User: This site mixes charged side chains with exposed tyrosines and small nonpolar patches, so a binder has to cover greasy surface without burying a charge unpaired. The target is a bacterial protein containing a PadR transcription regulator N-terminal domain, and the binder is an antibody Fv.

Target: MDIQVPTVVLDGTVLSILSKEDTYGYVITKTVQEHLNISESTMYPVLRRLKKNNYLTNYDEPFEGRIRRYYHITDEGVARLAEIRTAWSDFDKSVNALLEGE

Starting Fv: VH: EVQLVESGGGLVKPGGSLRLSCAASGFTFSKYIMHWVRQTPEKRLEWVATIFPKGKFTYFPDSVKGRFTISRDNAKNSLYLQMNSLRAEDTAVYYCARMDIDDDIGYVIGIGVWGQGTTVTVSS VL: DIVMTQTPLSLSVTPGQPASISCKSSQRLVDEFGYNHLNWYLQKPGQSPQLLIYYASKRASGVPDRFSGSGSGTDFTLKISRVEAEDVGVYYCMQTFSVFLTFGGGTKVEIK

This is the structural model for those sequences.
Amino acid sequence: MDIQVPTVVLDGTVLSILSKEDTYGYVITKTVQEHLNISESTMYPVLRRLKKNNYLTNYDEPFEGRIRRYYHITDEGVARLAEIRTAWSDFDKSVNALLEGE
Amino acid sequence: EVQLVESGGGLVKPGGSLRLSCAASGFTFSKYIMHWVRQTPEKRLEWVATIFPKGKFTYFPDSVKGRFTISRDNAKNSLYLQMNSLRAEDTAVYYCARMDIDDDIGYVIGIGVWGQGTTVTVSS
Amino acid sequence: DIVMTQTPLSLSVTPGQPASISCKSSQRLVDEFGYNHLNWYLQKPGQSPQLLIYYASKRASGVPDRFSGSGSGTDFTLKISRVEAEDVGVYYCMQTFSVFLTFGGGTKVEIK
Repeated sequence: MDIQVPTVVLDGTVLSILSKEDTYGYVITKTVQEHLNISESTMYPVLRRLKKNNYLTNYDEPFEGRIRRYYHITDEGVARLAEIRTAWSDFDKSVNALLEGE
Repeated sequence: EVQLVESGGGLVKPGGSLRLSCAASGFTFSKYIMHWVRQTPEKRLEWVATIFPKGKFTYFPDSVKGRFTISRDNAKNSLYLQMNSLRAEDTAVYYCARMDIDDDIGYVIGIGVWGQGTTVTVSS
Repeated sequence: DIVMTQTPLSLSVTPGQPASISCKSSQRLVDEFGYNHLNWYLQKPGQSPQLLIYYASKRASGVPDRFSGSGSGTDFTLKISRVEAEDVGVYYCMQTFSVFLTFGGGTKVEIK
């Protein structure tokens, strides 16, 4: 049984990954896929939306003799992540109260 | 329209110097990795310089390392190649080139935009 | 340096017939995620090179589907299913695995 992941939660997972370390789109997608049943075609629009809304920027740098396009979380992205974490905490509490019978 | 226009080619004696320019238009120049690629009279393609968007990282093959310098002026949308201690084997058509990278996965696509080239002839 | 070796050096093809070009690299161009960092370029007479294929098999925008790329690791092939007059020129492979870009020696394709 799969629970469908809301768009705002996917945004939060990407921002959370980037809040810890700059990385590139393939690694972000693979990291989410290790925890959630999400396709690549679902993940790439998330990156584009977050960049369009100025929650991410990108830059190109060498890494171990190769070229990579990295994503970096902006200050606006950090603030957005905090909002998402709060919204999720409230949602999680409400759902758990009902599922646990409290 | 995306364009790269090279200039500064010419005839120069061995041991001389020459500075190439590339004017970029139609795209956000400051966001792109740029290259110089040359084509010899024998029609072989040889990469000769790379500069990253901020100008912090540059790369050269051994054949030109120490003799060539690459620079950029992002405010003027311009790319430069300073060529010193020129040799006969540096005779070529020099292309300004824009690297494209895949936004989704973050890997290099390839050189998606080329200029028309400027000719450098190193001869006595 | 990653050495790129192309064969044949030249190719003469009757219009409408297929053509095939080989490119071999001195080291593997496939990364840990399965992407092959190999480009194909065409330089038509009097023009600058243009990108045809990236990731060994993906066509660049606007490139006709008669062009196809294949291969993995160190062995790569460009195929033209039906050669047309506008396909005349010199074809180059190039690796993008390393920041130190290297090209194959080129393959001249002619009609006849």

How do they meet?

Advisor: Structures and outcomes here all come from computer prediction, with nothing measured in a lab. Numbering runs sequentially along each chain, and antibody residues carry VH or VL. CDR-H1 and CDR-H2 cover target D60, E61, P62 and I67, all in strands. CDR-H3 reaches target R69 and the helical Y44 and R48, while the VL loops gather around target R66 and Y26. Each candidate is compared with the template, the best design so far.

User: What does VH I33L do in CDR-H1?

Advisor: It comes out ahead in the prediction and becomes the template. Isoleucine rests against target D60 and I67, and leucine here only against I67. Moving the side chain's branch may improve the fit, but the contacts alone don't explain the gain.

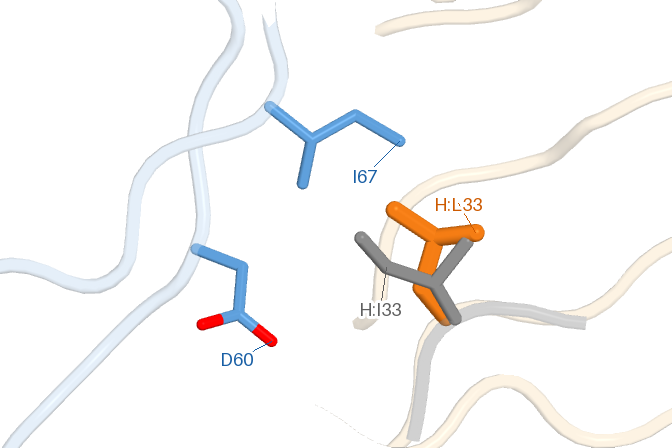
VH I33L beside target D60 and I67, with the old side chain gray, the new one orange and target residues blue. The close-ups each come from a single predicted structure, whose polar contacts are dashed; the text follows the consensus of the predictions, so the two can differ.

User: And VH L33F at the same position?

Advisor: That candidate falls behind. The ring touches target D60 and I67, but VH I101 loses its contact with the first and VH V108 with the second. The extra bulk may crowd out these neighbors.

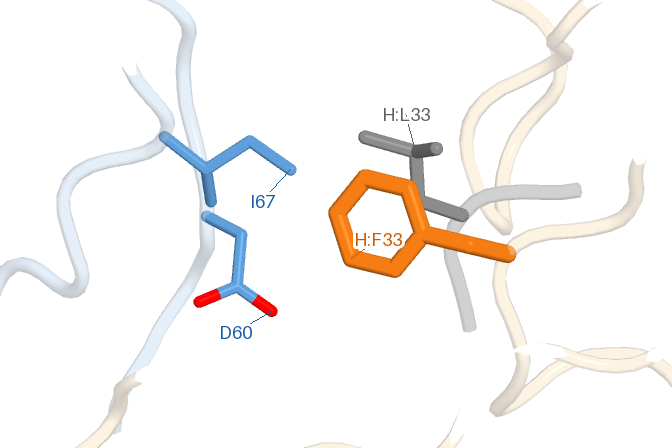
VH L33F with target D60 and I67.

User: How about VH I101Y in CDR-H3?

Advisor: The prediction puts it far behind. Isoleucine lies against both target D60 and R69. Tyrosine keeps R69 and adds a hydrogen bond to it but leaves D60, suggesting that fitting against both matters more than the new bond.

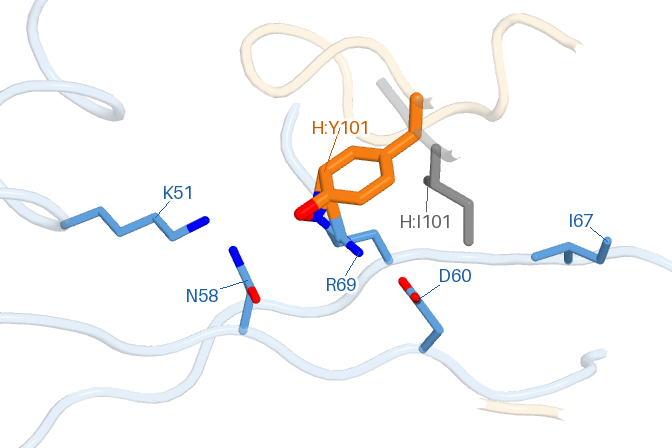
VH I101Y among target K51, N58, D60, I67 and R69.

User: What happens with VL F97Y in CDR-L3?

Advisor: It comes out level, so the template stays. Either ring lies against target R66, and tyrosine's hydrogen bond to that arginine brings no clear benefit, even with a new contact between VL F33 and target Y24.

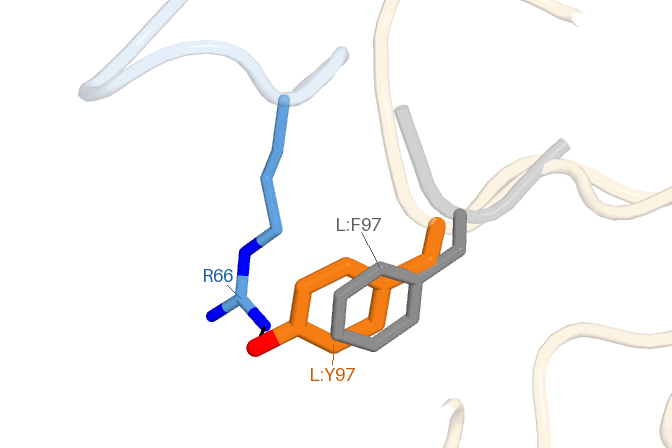
VL F97Y next to target R66.

User: And VL V99P, in the same loop?

Advisor: This one lands far behind. Valine touches target G65, R66 and I67, and its backbone hydrogen-bonds to that of G65. Proline lacks an amide hydrogen and restricts the backbone, which could disrupt this pairing, though the modelled complex is too uncertain to show it.

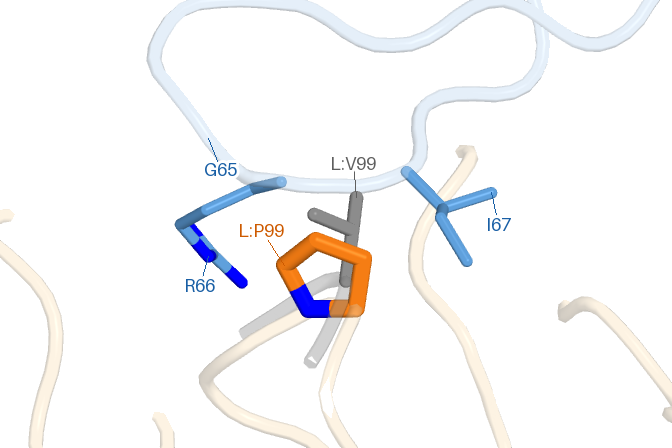
VL V99P with target G65, R66 and I67.

User: What about VL D31E in CDR-L1?

Advisor: The result is roughly a tie, and aspartate stays. Its salt bridge to target R66 dwindles to a glancing contact with the longer glutamate, so this particular bridge seems dispensable.

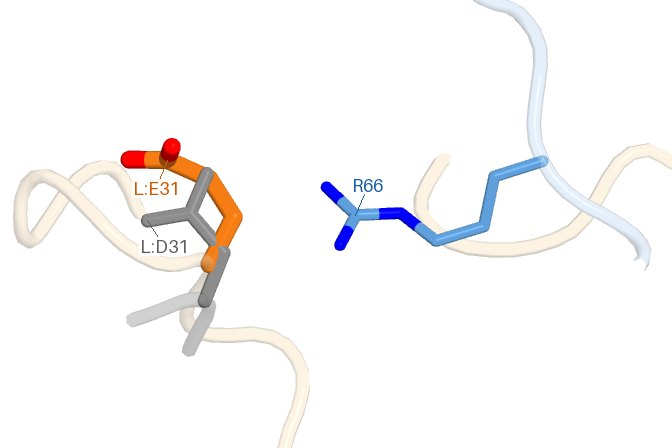
VL D31E near target R66, with the old binder laid onto the new pose.

User: How does VL F33M fare in that loop?

Advisor: It moves ahead and joins VH I33L in the template. Phenylalanine contacts only target Y26, whereas methionine also reaches E40 and Y44, and VL E32 gains a salt bridge to target R68. A flexible chain may follow this helical surface better than a rigid ring.

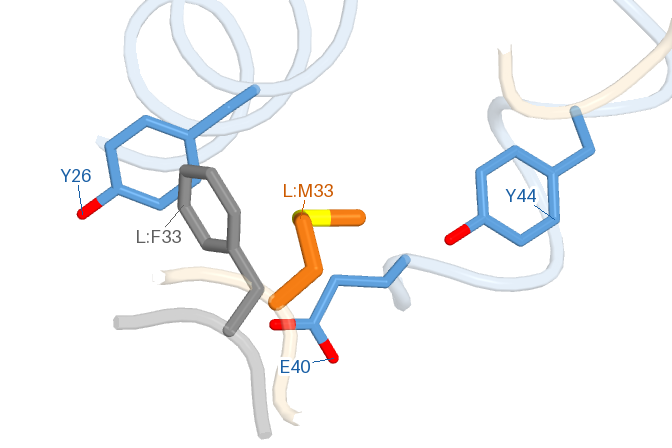
VL F33M with target Y26, E40 and Y44, the old binder overlaid on the new pose.

User: What does VL V99D do?

Advisor: It trails by a wide margin. Aspartate keeps the backbone bond to target G65 and still touches I67, but no longer rests on R66. The backbone bond is apparently not enough, and stripping water from a carboxylate beside target I67 is probably costly.

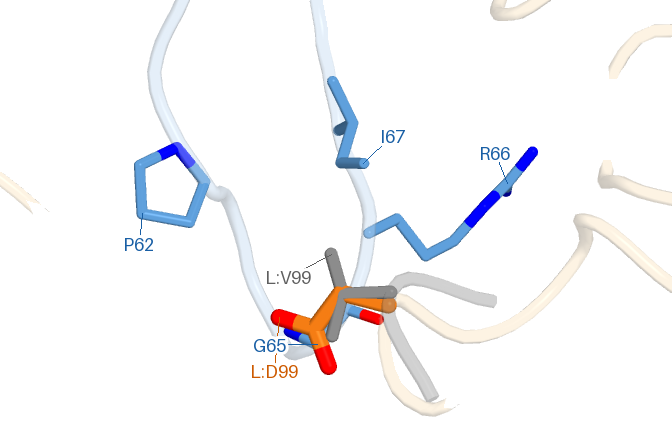
VL V99D among target P62, G65, R66 and I67.

User: And VH D102W in CDR-H3?

Advisor: It finishes about even and is not kept. Aspartate only grazes target R69, while tryptophan settles against target Y44. Other contacts shift too, with VH P53 replacing VH I101 on target D60, so gains and losses may cancel.

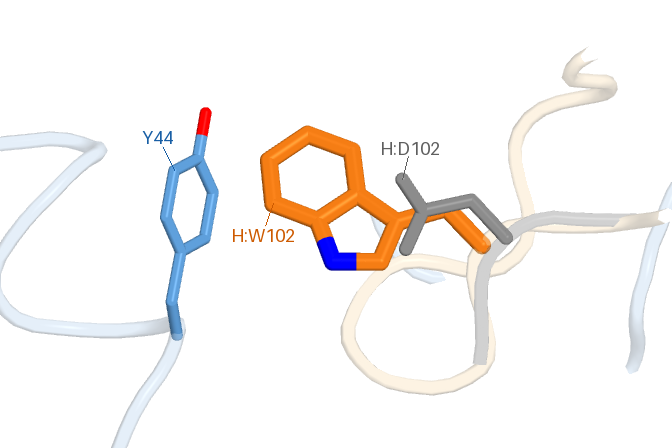
VH D102W beside target Y44.

User: What about VH Y59R in CDR-H2?

Advisor: The prediction hardly moves, and neither does the template. Both side chains lean on target P62, so arginine's long stem can plausibly stand in for the ring.

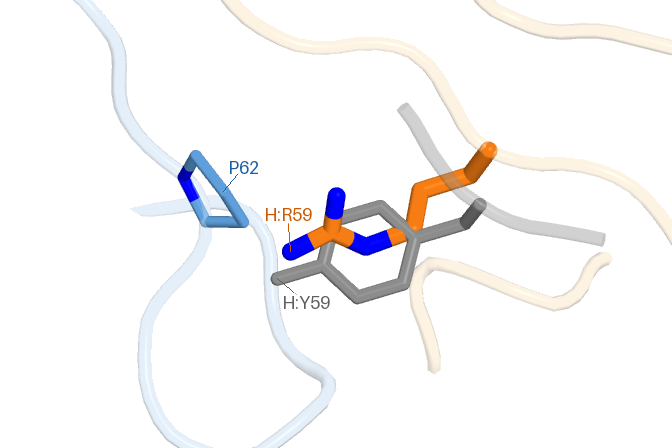
VH Y59R beside target P62.

User: And VH F52Y, also in CDR-H2?

Advisor: That mutation comes out far behind. Phenylalanine spans target D60, E61, P62 and I67. Tyrosine loses I67, and across the interface VL E32 leaves target Y26 and VL M33 leaves target E40. Although CDR-H3 gains contacts, the hydroxyl may fit this patch poorly and shift the whole Fv.

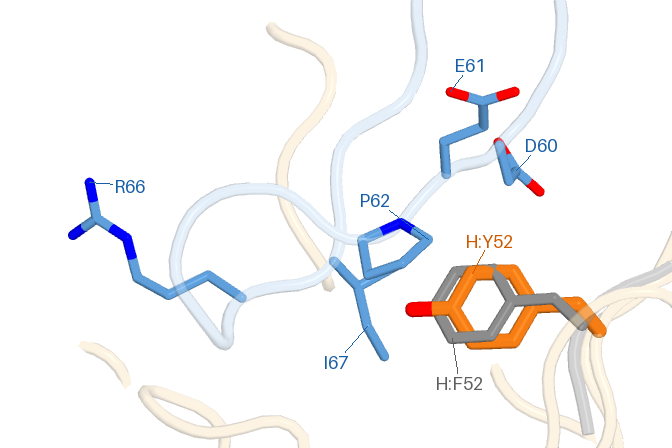
VH F52Y with target D60, E61, P62, R66 and I67.

User: What follows from VL E32R in CDR-L1?

Advisor: The candidate drops behind. Glutamate touches target Y26 and forms salt bridges with R66 and R68. Arginine finds no lasting contact, as one might expect of a positive charge facing two others.

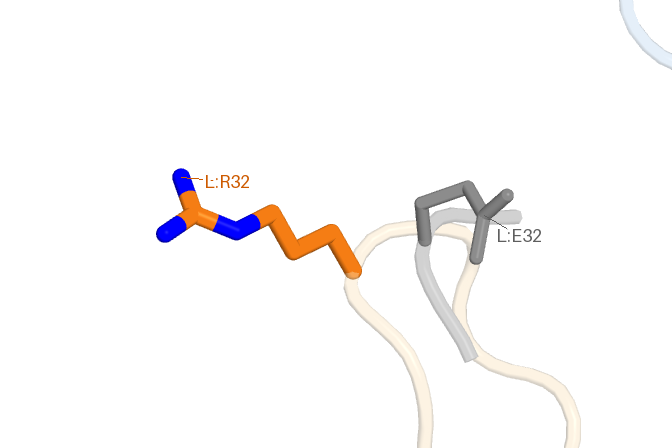
VL E32R, with the old binder laid onto the new pose and no target residue close enough to draw.

User: How about VH D103W in CDR-H3?

Advisor: It ends up behind the template. Aspartate pairs with the charges of target K51 and R69. Tryptophan lies against K51 and makes a backbone hydrogen bond to target Y71, but these and the contacts gained elsewhere apparently cannot replace the salt bridges.

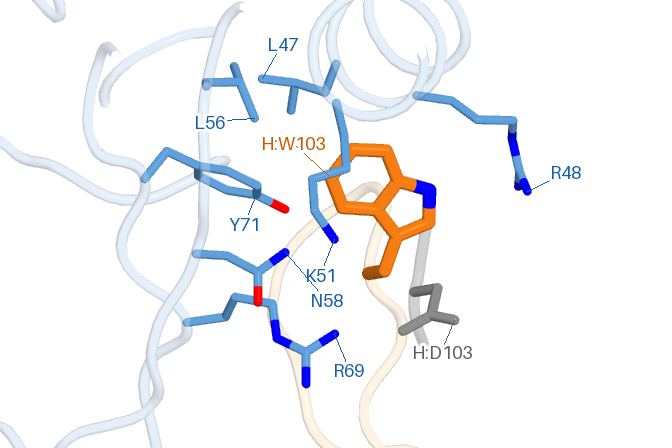
VH D103W amid target residues including R48, K51, R69 and Y71.

User: What does VH L33K do?

Advisor: It falls far behind. Leucine sits against target D60 and I67 in the current template, while the lysine candidate has no reliable predicted placement. Charge beside target I67 may be unwelcome even with an acid nearby.

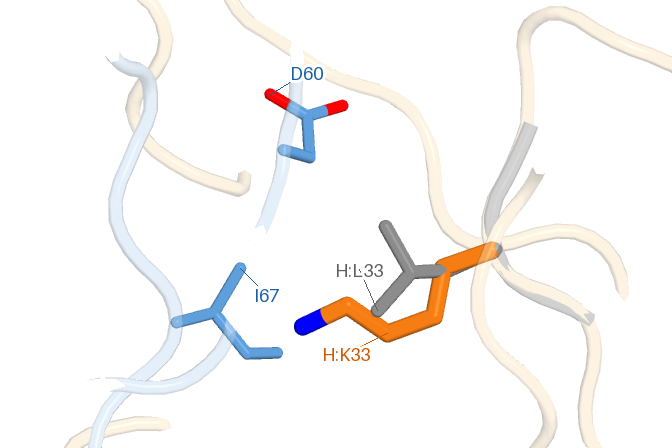
VH L33K near target D60 and I67, with the variant laid onto the earlier design's pose.

User: And VH I101S?

Advisor: Serine comes out behind. It scarcely reaches target D60 and R69, both of which isoleucine covers. Together with the tyrosine result, this suggests a need for a medium-sized nonpolar side chain.

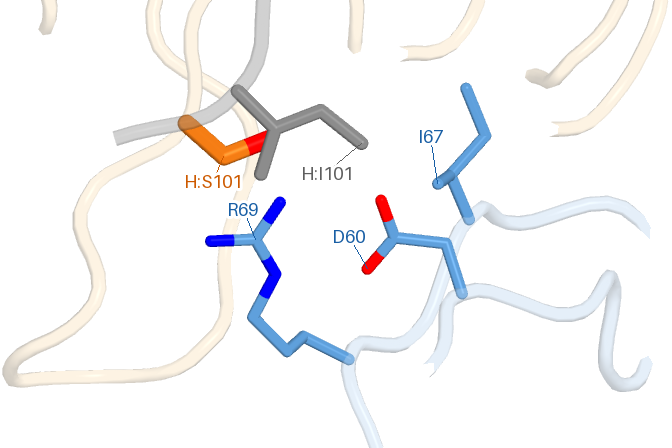
VH I101S with target D60, I67 and R69.

User: What about VH Y107E in CDR-H3?

Advisor: The prediction places it ahead, making it the new template. Tyrosine only brushes target Y26 and R68, and glutamate only brushes R66, while VL F97 gains a backbone hydrogen bond to that arginine. Negative charge near the target's arginines may help at a distance, but no new salt bridge confirms this.

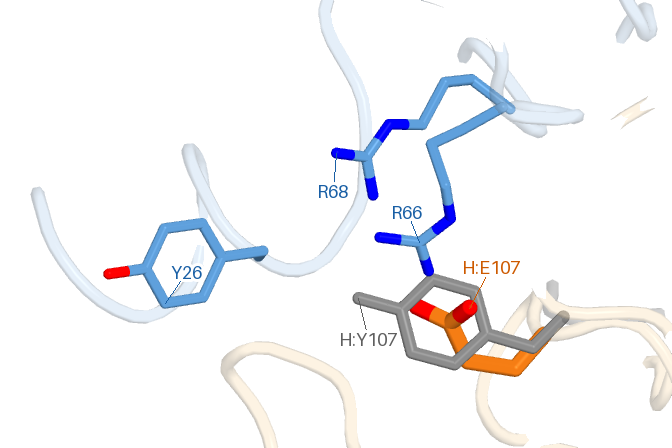
VH Y107E near target Y26, R66 and R68.

User: How does VH L33V compare?

Advisor: It runs level, and leucine stays. The shorter valine makes only faint contact with target D60 and I67, so tight packing here seems less important than avoiding bulk or charge.

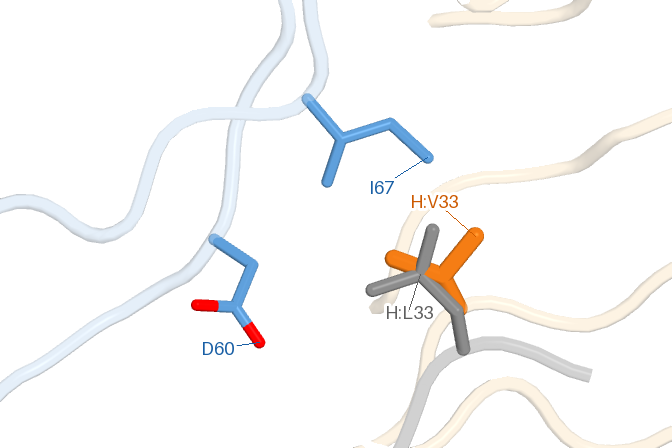
VH L33V with target D60 and I67.

User: And VL F100L in CDR-L3?

Advisor: It comes out about even and is not carried forward. Neither side chain has a lasting hold on the target, and a new contact between VL M33 and target T29 makes no evident difference.

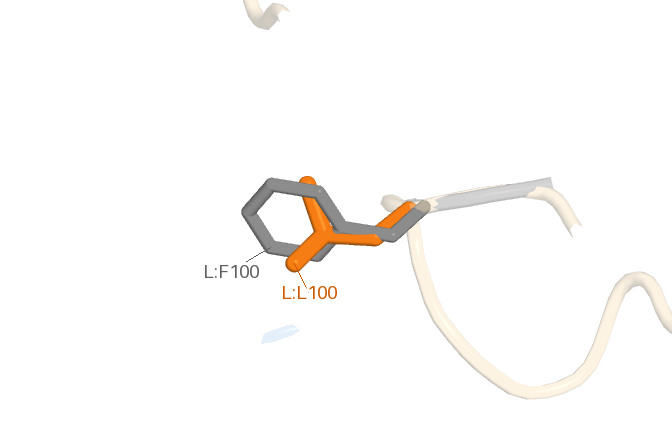
VL F100L, with no target residue close enough to draw.

User: Which design is best overall?

Advisor: The template carrying VH I33L, VH Y107E and VL F33M. It comes out far ahead of the starting Fv, and its interface is predicted with confidence, though whether it really binds is unknown.

Final Fv: VH: EVQLVESGGGLVKPGGSLRLSCAASGFTFSKYLMHWVRQTPEKRLEWVATIFPKGKFTYFPDSVKGRFTISRDNAKNSLYLQMNSLRAEDTAVYYCARMDIDDDIGEVIGIGVWGQGTTVTVSS VL: DIVMTQTPLSLSVTPGQPASISCKSSQRLVDEMGYNHLNWYLQKPGQSPQLLIYYASKRASGVPDRFSGSGSGTDFTLKISRVEAEDVGVYYCMQTFSVFLTFGGGTKVEIK

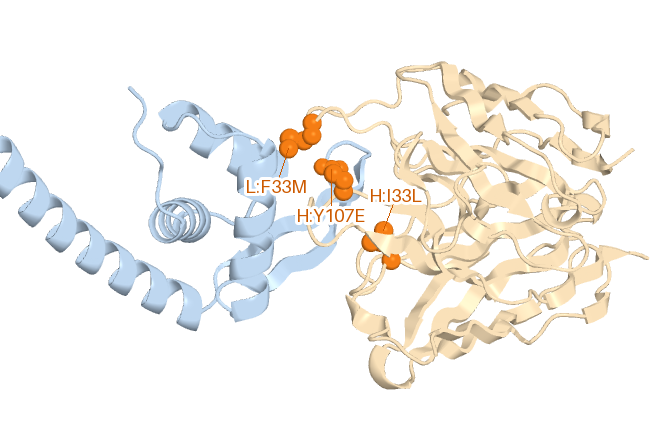
The final complex, with the target pale blue, the binder pale orange and side chains that differ from the start as orange spheres.

User: So what does this target want from a binder?

Advisor: The predictions favor nonpolar side chains of well-matched size over the strands around target D60 and I67: phenylalanine at VH 52, leucine or valine at VH 33, and isoleucine at VH 101. They also favor valine at VL 99, with its backbone paired to target G65, and flexible methionine at VL 33 against the helical surface near target Y26.

Around that core, they favor acids facing the target's basic residues: VL E32 toward target R66 and R68, VH D103 toward target K51 and R69, and VH E107 more loosely near target R66. VH 59, VH 102, VL 31, VL 97 and VL 100 each tolerate the one replacement tried.

The predictions argue against large rings at VH 33 or VH 101, serine at VH 101, an added hydroxyl at VH 52, lysine at VH 33, proline or aspartate at VL 99, and giving up the acids at VL 32 and VH 103.